How do you grip a surface where aromatic rings sit on strands, beside loops that mix greasy, polar and charged side chains? That was the problem this site on a beta/gamma crystallin posed for a nanobody. None of these binders was made or tested; every structure and outcome was computed.

Here is the target: MLRQIGLTWAAALLATMPLAAQDIMDGAAFDAHVTGRTITFRTDTTDVYGVERYMPGRRVMWSSVEGICQYGVWFESKGDICFRYDHDPEHKCWTIYDEPGGIRGVYTTSPPYTVIYEVPDADTPLICNDLSS

And the starting binder: EVQLVESGGGLVQPGGSLRLSCAASGGTFSLGLVGWFRQAPGKEREFVAAIYTGDGRAAYADSVKGRFTISADNSKNTAYLQMNSLKPEDTAVYYCAKLDPFFGNDWGQGTLVTVSS

The predicted pose of the binder on its target:
Amino acid sequence: MLRQIGLTWAAALLATMPLAAQDIMDGAAFDAHVTGRTITFRTDTTDVYGVERYMPGRRVMWSSVEGICQYGVWFESKGDICFRYDHDPEHKCWTIYDEPGGIRGVYTTSPPYTVIYEVPDADTPLICNDLSS
Amino acid sequence: EVQLVESGGGLVQPGGSLRLSCAASGGTFSLGLVGWFRQAPGKEREFVAAIYTGDGRAAYADSVKGRFTISADNSKNTAYLQMNSLKPEDTAVYYCAKLDPFFGNDWGQGTLVTVSS
């Protein structure tokens, strides 16, 4: 009788584990994964959502259309990885998950709650024209 | 979320001028980083010009430098592309886009520019 109650209780605990199984990357883990790389991101509907170069000093260059780039920085805040691009005083944040195929980012600040995925071994070029006044 | 509508395209002789407009509407928005792109038949879409509407910094493709000027009027949520000294090679559908790393890019439907004698 007591062994059957224990097995039922253990089975209920296993049913809840999938939501807690994914690793969220902190700033140190994110830095180790991205710095020195140029990473292509996709969404479920867009094969090349954008390309980001990660440079020393937590600096970034983002491009979603060939020929123009947005420059900024990233930092950790409240368990998220946050980005602030030049000319936008607001920063915006992603929850970053470590997955077998690379990182997955979930934008959680406001709709549409964009989800992006690292594309492994992509060679999408990062081509910028310099902005000047 | 943001709807973009291009206007000002048409037929013009070589050496002529056109001014394209990109008007934004819908929701809470800022133009932020706005770009003009063009696509000729059978060609890939190419970058033309972009502007940060907050401070007016702009970039141009080499093929249009000195001939095209991008600008913005934030009070009208509108970006402009002044095209001078037009050449037949400038014939294309011109698209404006609002570029955002977090909300994705928004594209207009395009406006046709034909430069022909």

I number each chain sequentially, without an antibody scheme. At the start, the binder's CDR3 lay among the target's aromatics, CDR2 met target His87 and the C-terminal tail, and the framework covered target Val65 and Ile68. Each variant was built from the best design so far and compared with it.

Take Arg57Lys, in CDR2: predicted binding went upward. Arginine had hydrogen-bonded to target His87 and lain along Leu131, Ser132 and Ser133, whereas lysine simply rested against His87 and Ser133. Those thinner contacts did not explain the gain, but Lys57 was kept.

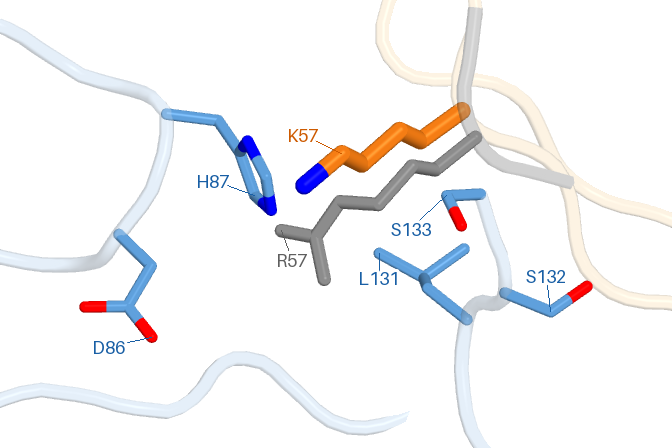
Arg57Lys, with the old side chain gray, the new one orange, and target residues including His87 and Ser133 blue. In every panel, a dashed line is a polar contact in that particular model; only those that persist from model to model count as bonds in the text.

The Lys57Arg, Ala58Thr and Phe102Pro variant looked like a far worse binder in prediction. In CDR2, Arg57 regained its hydrogen bond to target His87, and Thr58 added one to Ser132. In CDR3, proline lost target Phe83 and Tyr85 and the backbone bond to Thr114. Proline has no backbone NH, which made it my suspect, though nothing isolated it.

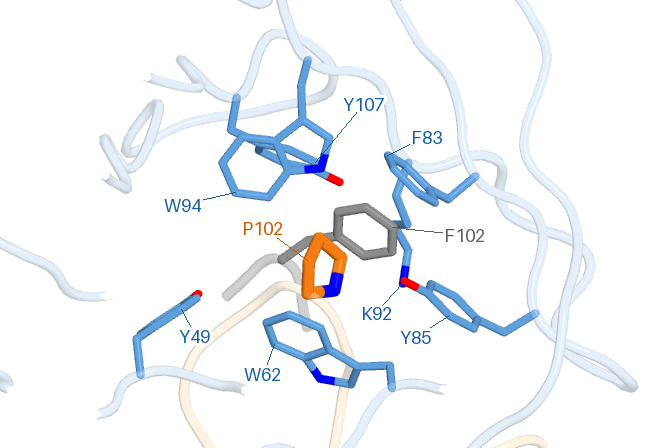
Phe102Pro among target Phe83, Tyr85, Trp94 and Tyr107.

Phe102Arg with Phe103Trp was expected to weaken the complex. Arg102 formed a salt bridge with target Glu52 but lost the Thr114 bond, while Trp103 spread over target Ser110 and Pro111. Burying a charge among aromatics may have cost more than the bridge repaid.

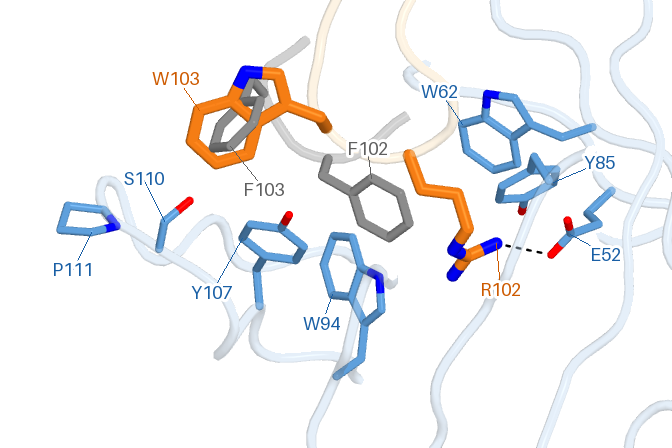
Phe102Arg and Phe103Trp near target Glu52, Trp94 and Pro111.

After Gly32Phe and Phe102Val, the binder was predicted to hold on more tightly. In CDR1, Phe32 reached target Pro89, where glycine had made no steady contact. Val102 gave up target Phe83 and Tyr85, retained Lys92, Trp94 and Tyr107, and bonded through its backbone to Tyr49 as well as Thr114. Either substitution could have been responsible, and both went forward.

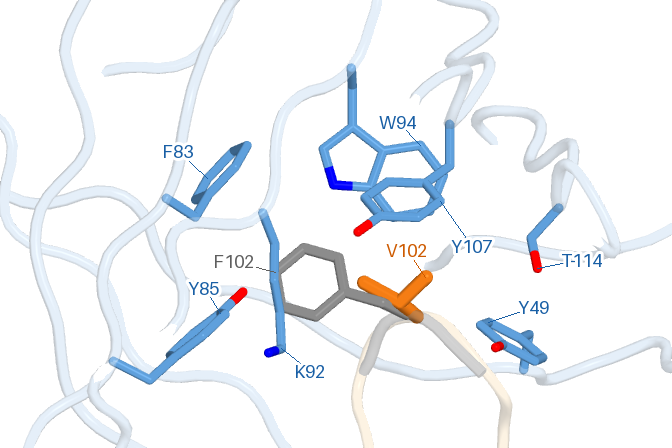
Phe102Val beside target Tyr49, Lys92, Trp94 and Thr114.

If I had to sum up the prediction for Val102Arg in a word, it'd be worse. Arginine preserved the backbone bonds and paired with target Glu90, but left Lys92 and Trp94; binder Phe32 also came off target Pro89. Again, a salt bridge seemed a poor trade for a nonpolar side chain.

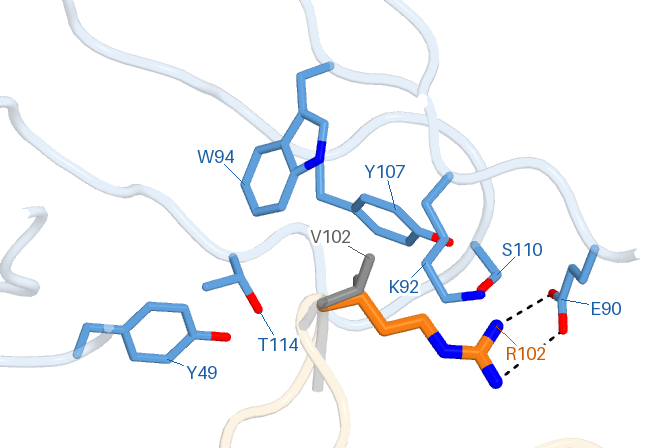
Val102Arg with target Glu90, Lys92 and Trp94.

For Asn105Thr, in CDR3, computed binding went downward. Threonine still hydrogen-bonded to target Ser64 and added contact with Val65. Despite further gains nearby, binder Val102 lost its backbone bond to target Thr114, perhaps the costlier change.

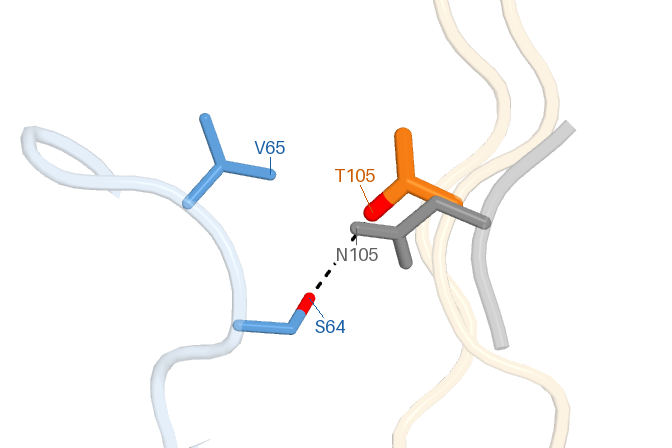
Asn105Thr beside target Ser64 and Val65.

The Tyr52Trp, Ala58Asp and Phe103Met variant looked like a better binder as modelled. In CDR2, Trp52 stayed against target His87 but released Leu131. Where alanine had only grazed the tail, Asp58 hydrogen-bonded to target Ser133, whose backbone also bonded to binder Lys57. Met103 retained target Pro112 and left Tyr107. A better-secured tail might explain the gain, and all three were carried forward.

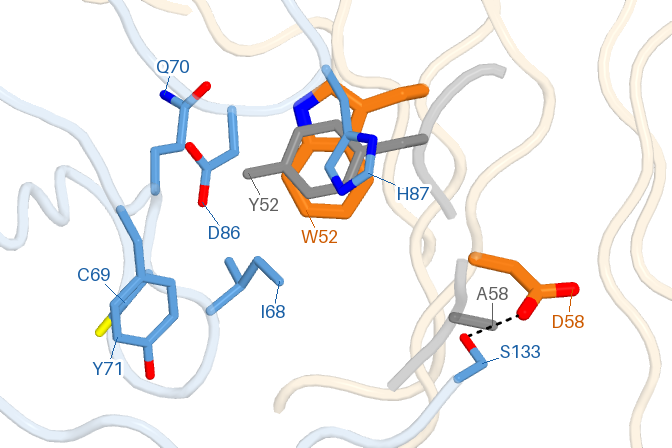
Tyr52Trp and Ala58Asp near target His87 and Ser133.

Trp52Tyr, Asp58Ala and Leu99Ile together were expected to weaken the complex greatly. In CDR3, Ile99 settled against target Ile68, which leucine had only brushed. But the hydrogen bonds to target Ser133 vanished, as did backbone bonds from binder Pro101 to target Tyr49 and binder Val102 to target Thr114. That suggested the reverted CDR2 pair mattered, although Ile99 could have shared the blame.

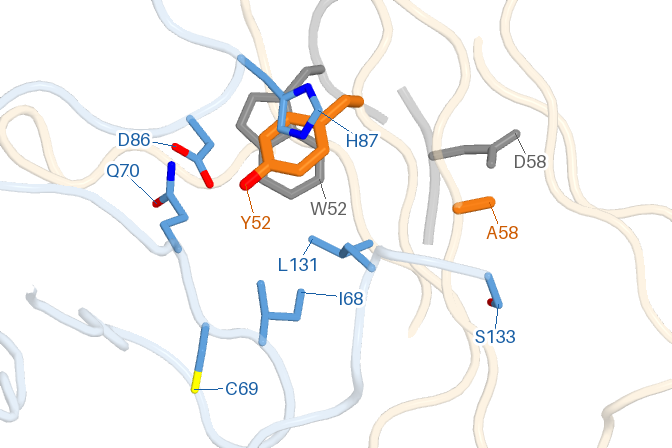
Trp52Tyr and Asp58Ala near target His87, Leu131 and Ser133.

After Asp100Tyr, in CDR3, the modelled binder held on far more loosely. Aspartate had only skimmed target Tyr49 and Lys92, and tyrosine scarcely reached Gln70. The damage may have been indirect, since binder Asp55 and Lys57 both lost target His87.

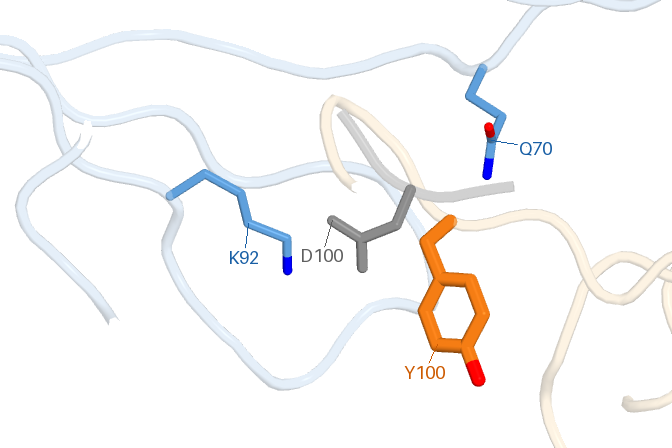
Asp100Tyr with target Gln70 and Lys92.

My word for Ala50Ser, in CDR2, would be worse, and by a wide predicted margin. Alanine's methyl had sat against target Ile68, which serine hardly met, and binder Lys57 lost its bond to target Ser133. New contacts from binder Trp52 and Leu99 did not compensate. A hydroxyl probably suited this greasy spot poorly.

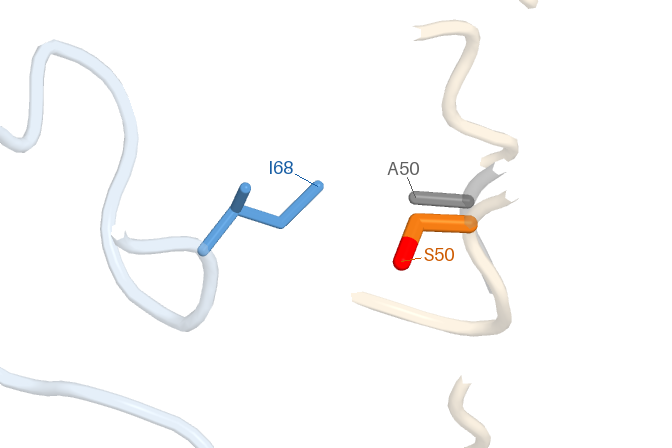
Ala50Ser beside target Ile68.

With Leu33Gln, Lys57Asn and Met103Ile, predicted binding went sharply downward. In CDR1, Gln33 replaced packing against target Gln70 with a hydrogen bond. Asn57 bonded to target His87 but abandoned Ser133, while Ile103 still met target Pro112. Binder Ala50 also lost target Ile68, and binder Pro101 its bond to target Tyr49. No single substitution could be blamed.

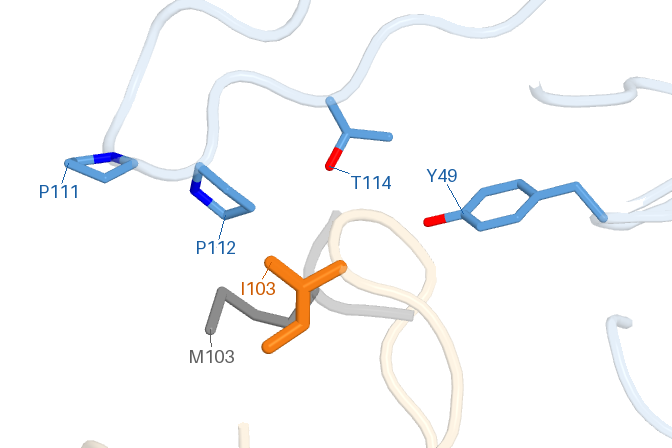
Met103Ile near target Pro111 and Pro112.

The Asp58Gly and Pro101Gly variant looked like a far worse binder in prediction. Asp58 had bonded to target Ser133, and Pro101 had nestled against target Trp62, Tyr85 and Lys92. The variant could not be placed reliably, so I can only suppose that flexible glycines loosened both loops.

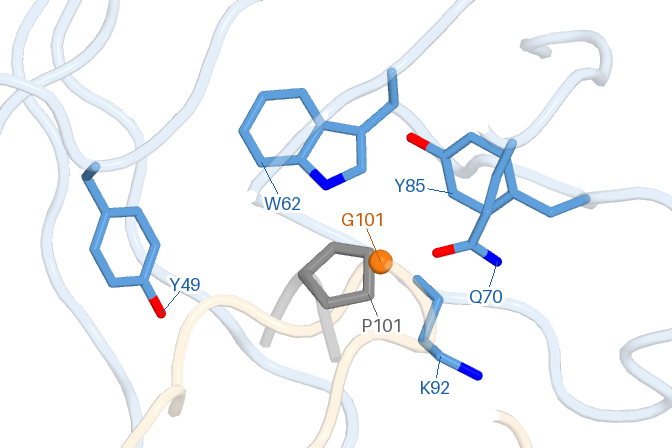
Pro101Gly with target Tyr49, Trp62, Tyr85 and Lys92.

Trp52Tyr with Lys57Ser was expected to weaken the complex. Tyrosine recovered target Leu131, while serine hydrogen-bonded to target His87 but lost Ser133. Lysine's reach to the tail may have been missed, though the two effects were not separated.

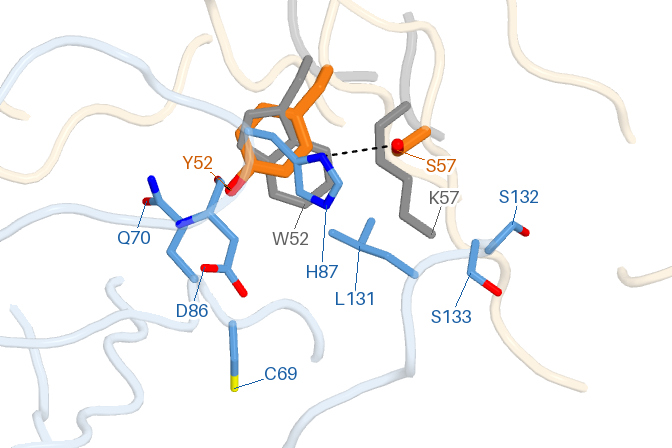
Trp52Tyr and Lys57Ser near target His87, Leu131 and Ser133.

After Val102Arg and Met103Trp, the binder was predicted to hold on more loosely. Arg102 again paired with target Glu90, losing Trp94 and this time the Tyr49 bond, while Trp103 added target Pro111. The outcome echoed that of Val102Arg alone.

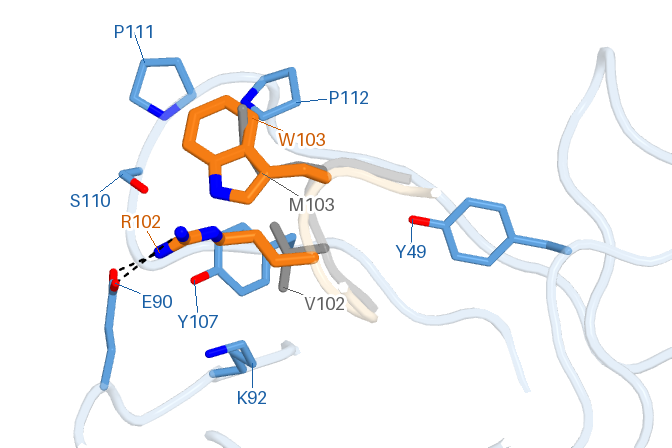
Val102Arg and Met103Trp near target Glu90, Tyr107 and Pro111.

In a word, the prediction for Met103Trp alone was neutral. Tryptophan covered target Pro111 as well as Pro112; at the target's tail, binder Asp62 gained a hydrogen bond and binder Lys57 lost one. This pointed to arginine as the previous variant's liability. With no clear gain, Met103 stayed.

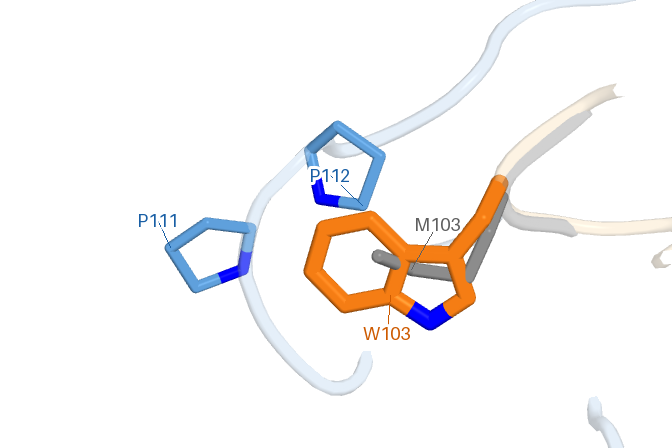
Met103Trp beside target Pro111 and Pro112.

For Ala50Leu with Asp58Gly, computed binding went steeply downward. No trustworthy arrangement of the complex emerged, leaving no new contacts to read. Leucine may have crowded target Ile68, where alanine had fitted, and glycine removed the side chain that had bonded to target Ser133.

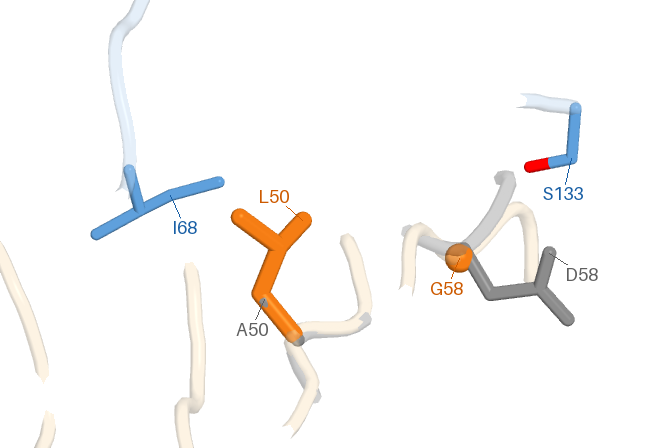
Ala50Leu and Asp58Gly, laid onto the earlier design's pose, with target Ile68 and Ser133.

The best design overall therefore carried Gly32Phe, Tyr52Trp, Arg57Lys, Ala58Asp, Phe102Val and Phe103Met. It was predicted to bind far better than the start, with a confidently modelled interface.

Its sequence was: EVQLVESGGGLVQPGGSLRLSCAASGGTFSLFLVGWFRQAPGKEREFVAAIWTGDGKDAYADSVKGRFTISADNSKNTAYLQMNSLKPEDTAVYYCAKLDPVMGNDWGQGTLVTVSS

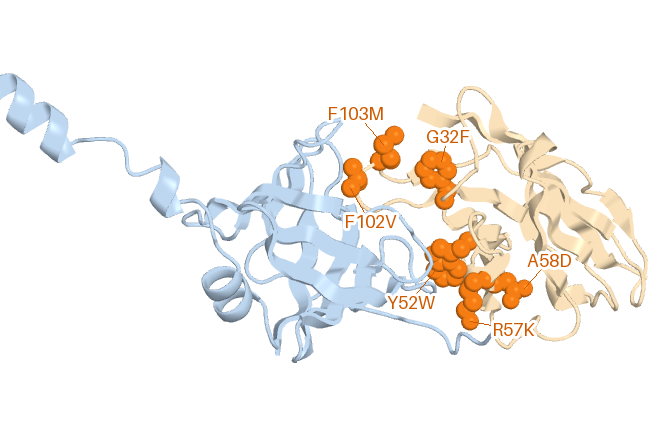
The final complex, with the target pale blue, the binder pale orange, and side chains that differ from the start as orange spheres.

So what did this target want? In CDR3, the predictions favored proline at 101 and a nonpolar valine at 102 against the target's aromatics, with backbone bonds to target Tyr49 and Thr114. Position 103 accepted methionine or tryptophan over target Pro112, and asparagine beat threonine at 105, beside target Ser64. Binder Phe32 arrived with Val102 but had no steady contact in the final complex, so its role remained uncertain.

In CDR2, they favored alanine at 50 against target Ile68, Trp52 and Asp55 at target His87, and Lys57 and Asp58 hydrogen-bonding to target Ser133, though much of that evidence came from combined substitutions. The binder's framework aromatics, Phe37, Phe47 and Trp107, covered the patch around target Val65 and Ile68 and were never varied.

The predictions argued against arginine at binder position 102, serine at 50 and tyrosine at 100, and, less separably, against proline at 102, leucine at 50 and glycine at 58 or 101. Above all, they discouraged buying a new salt bridge or hydrogen bond at the expense of existing nonpolar contacts and backbone bonds.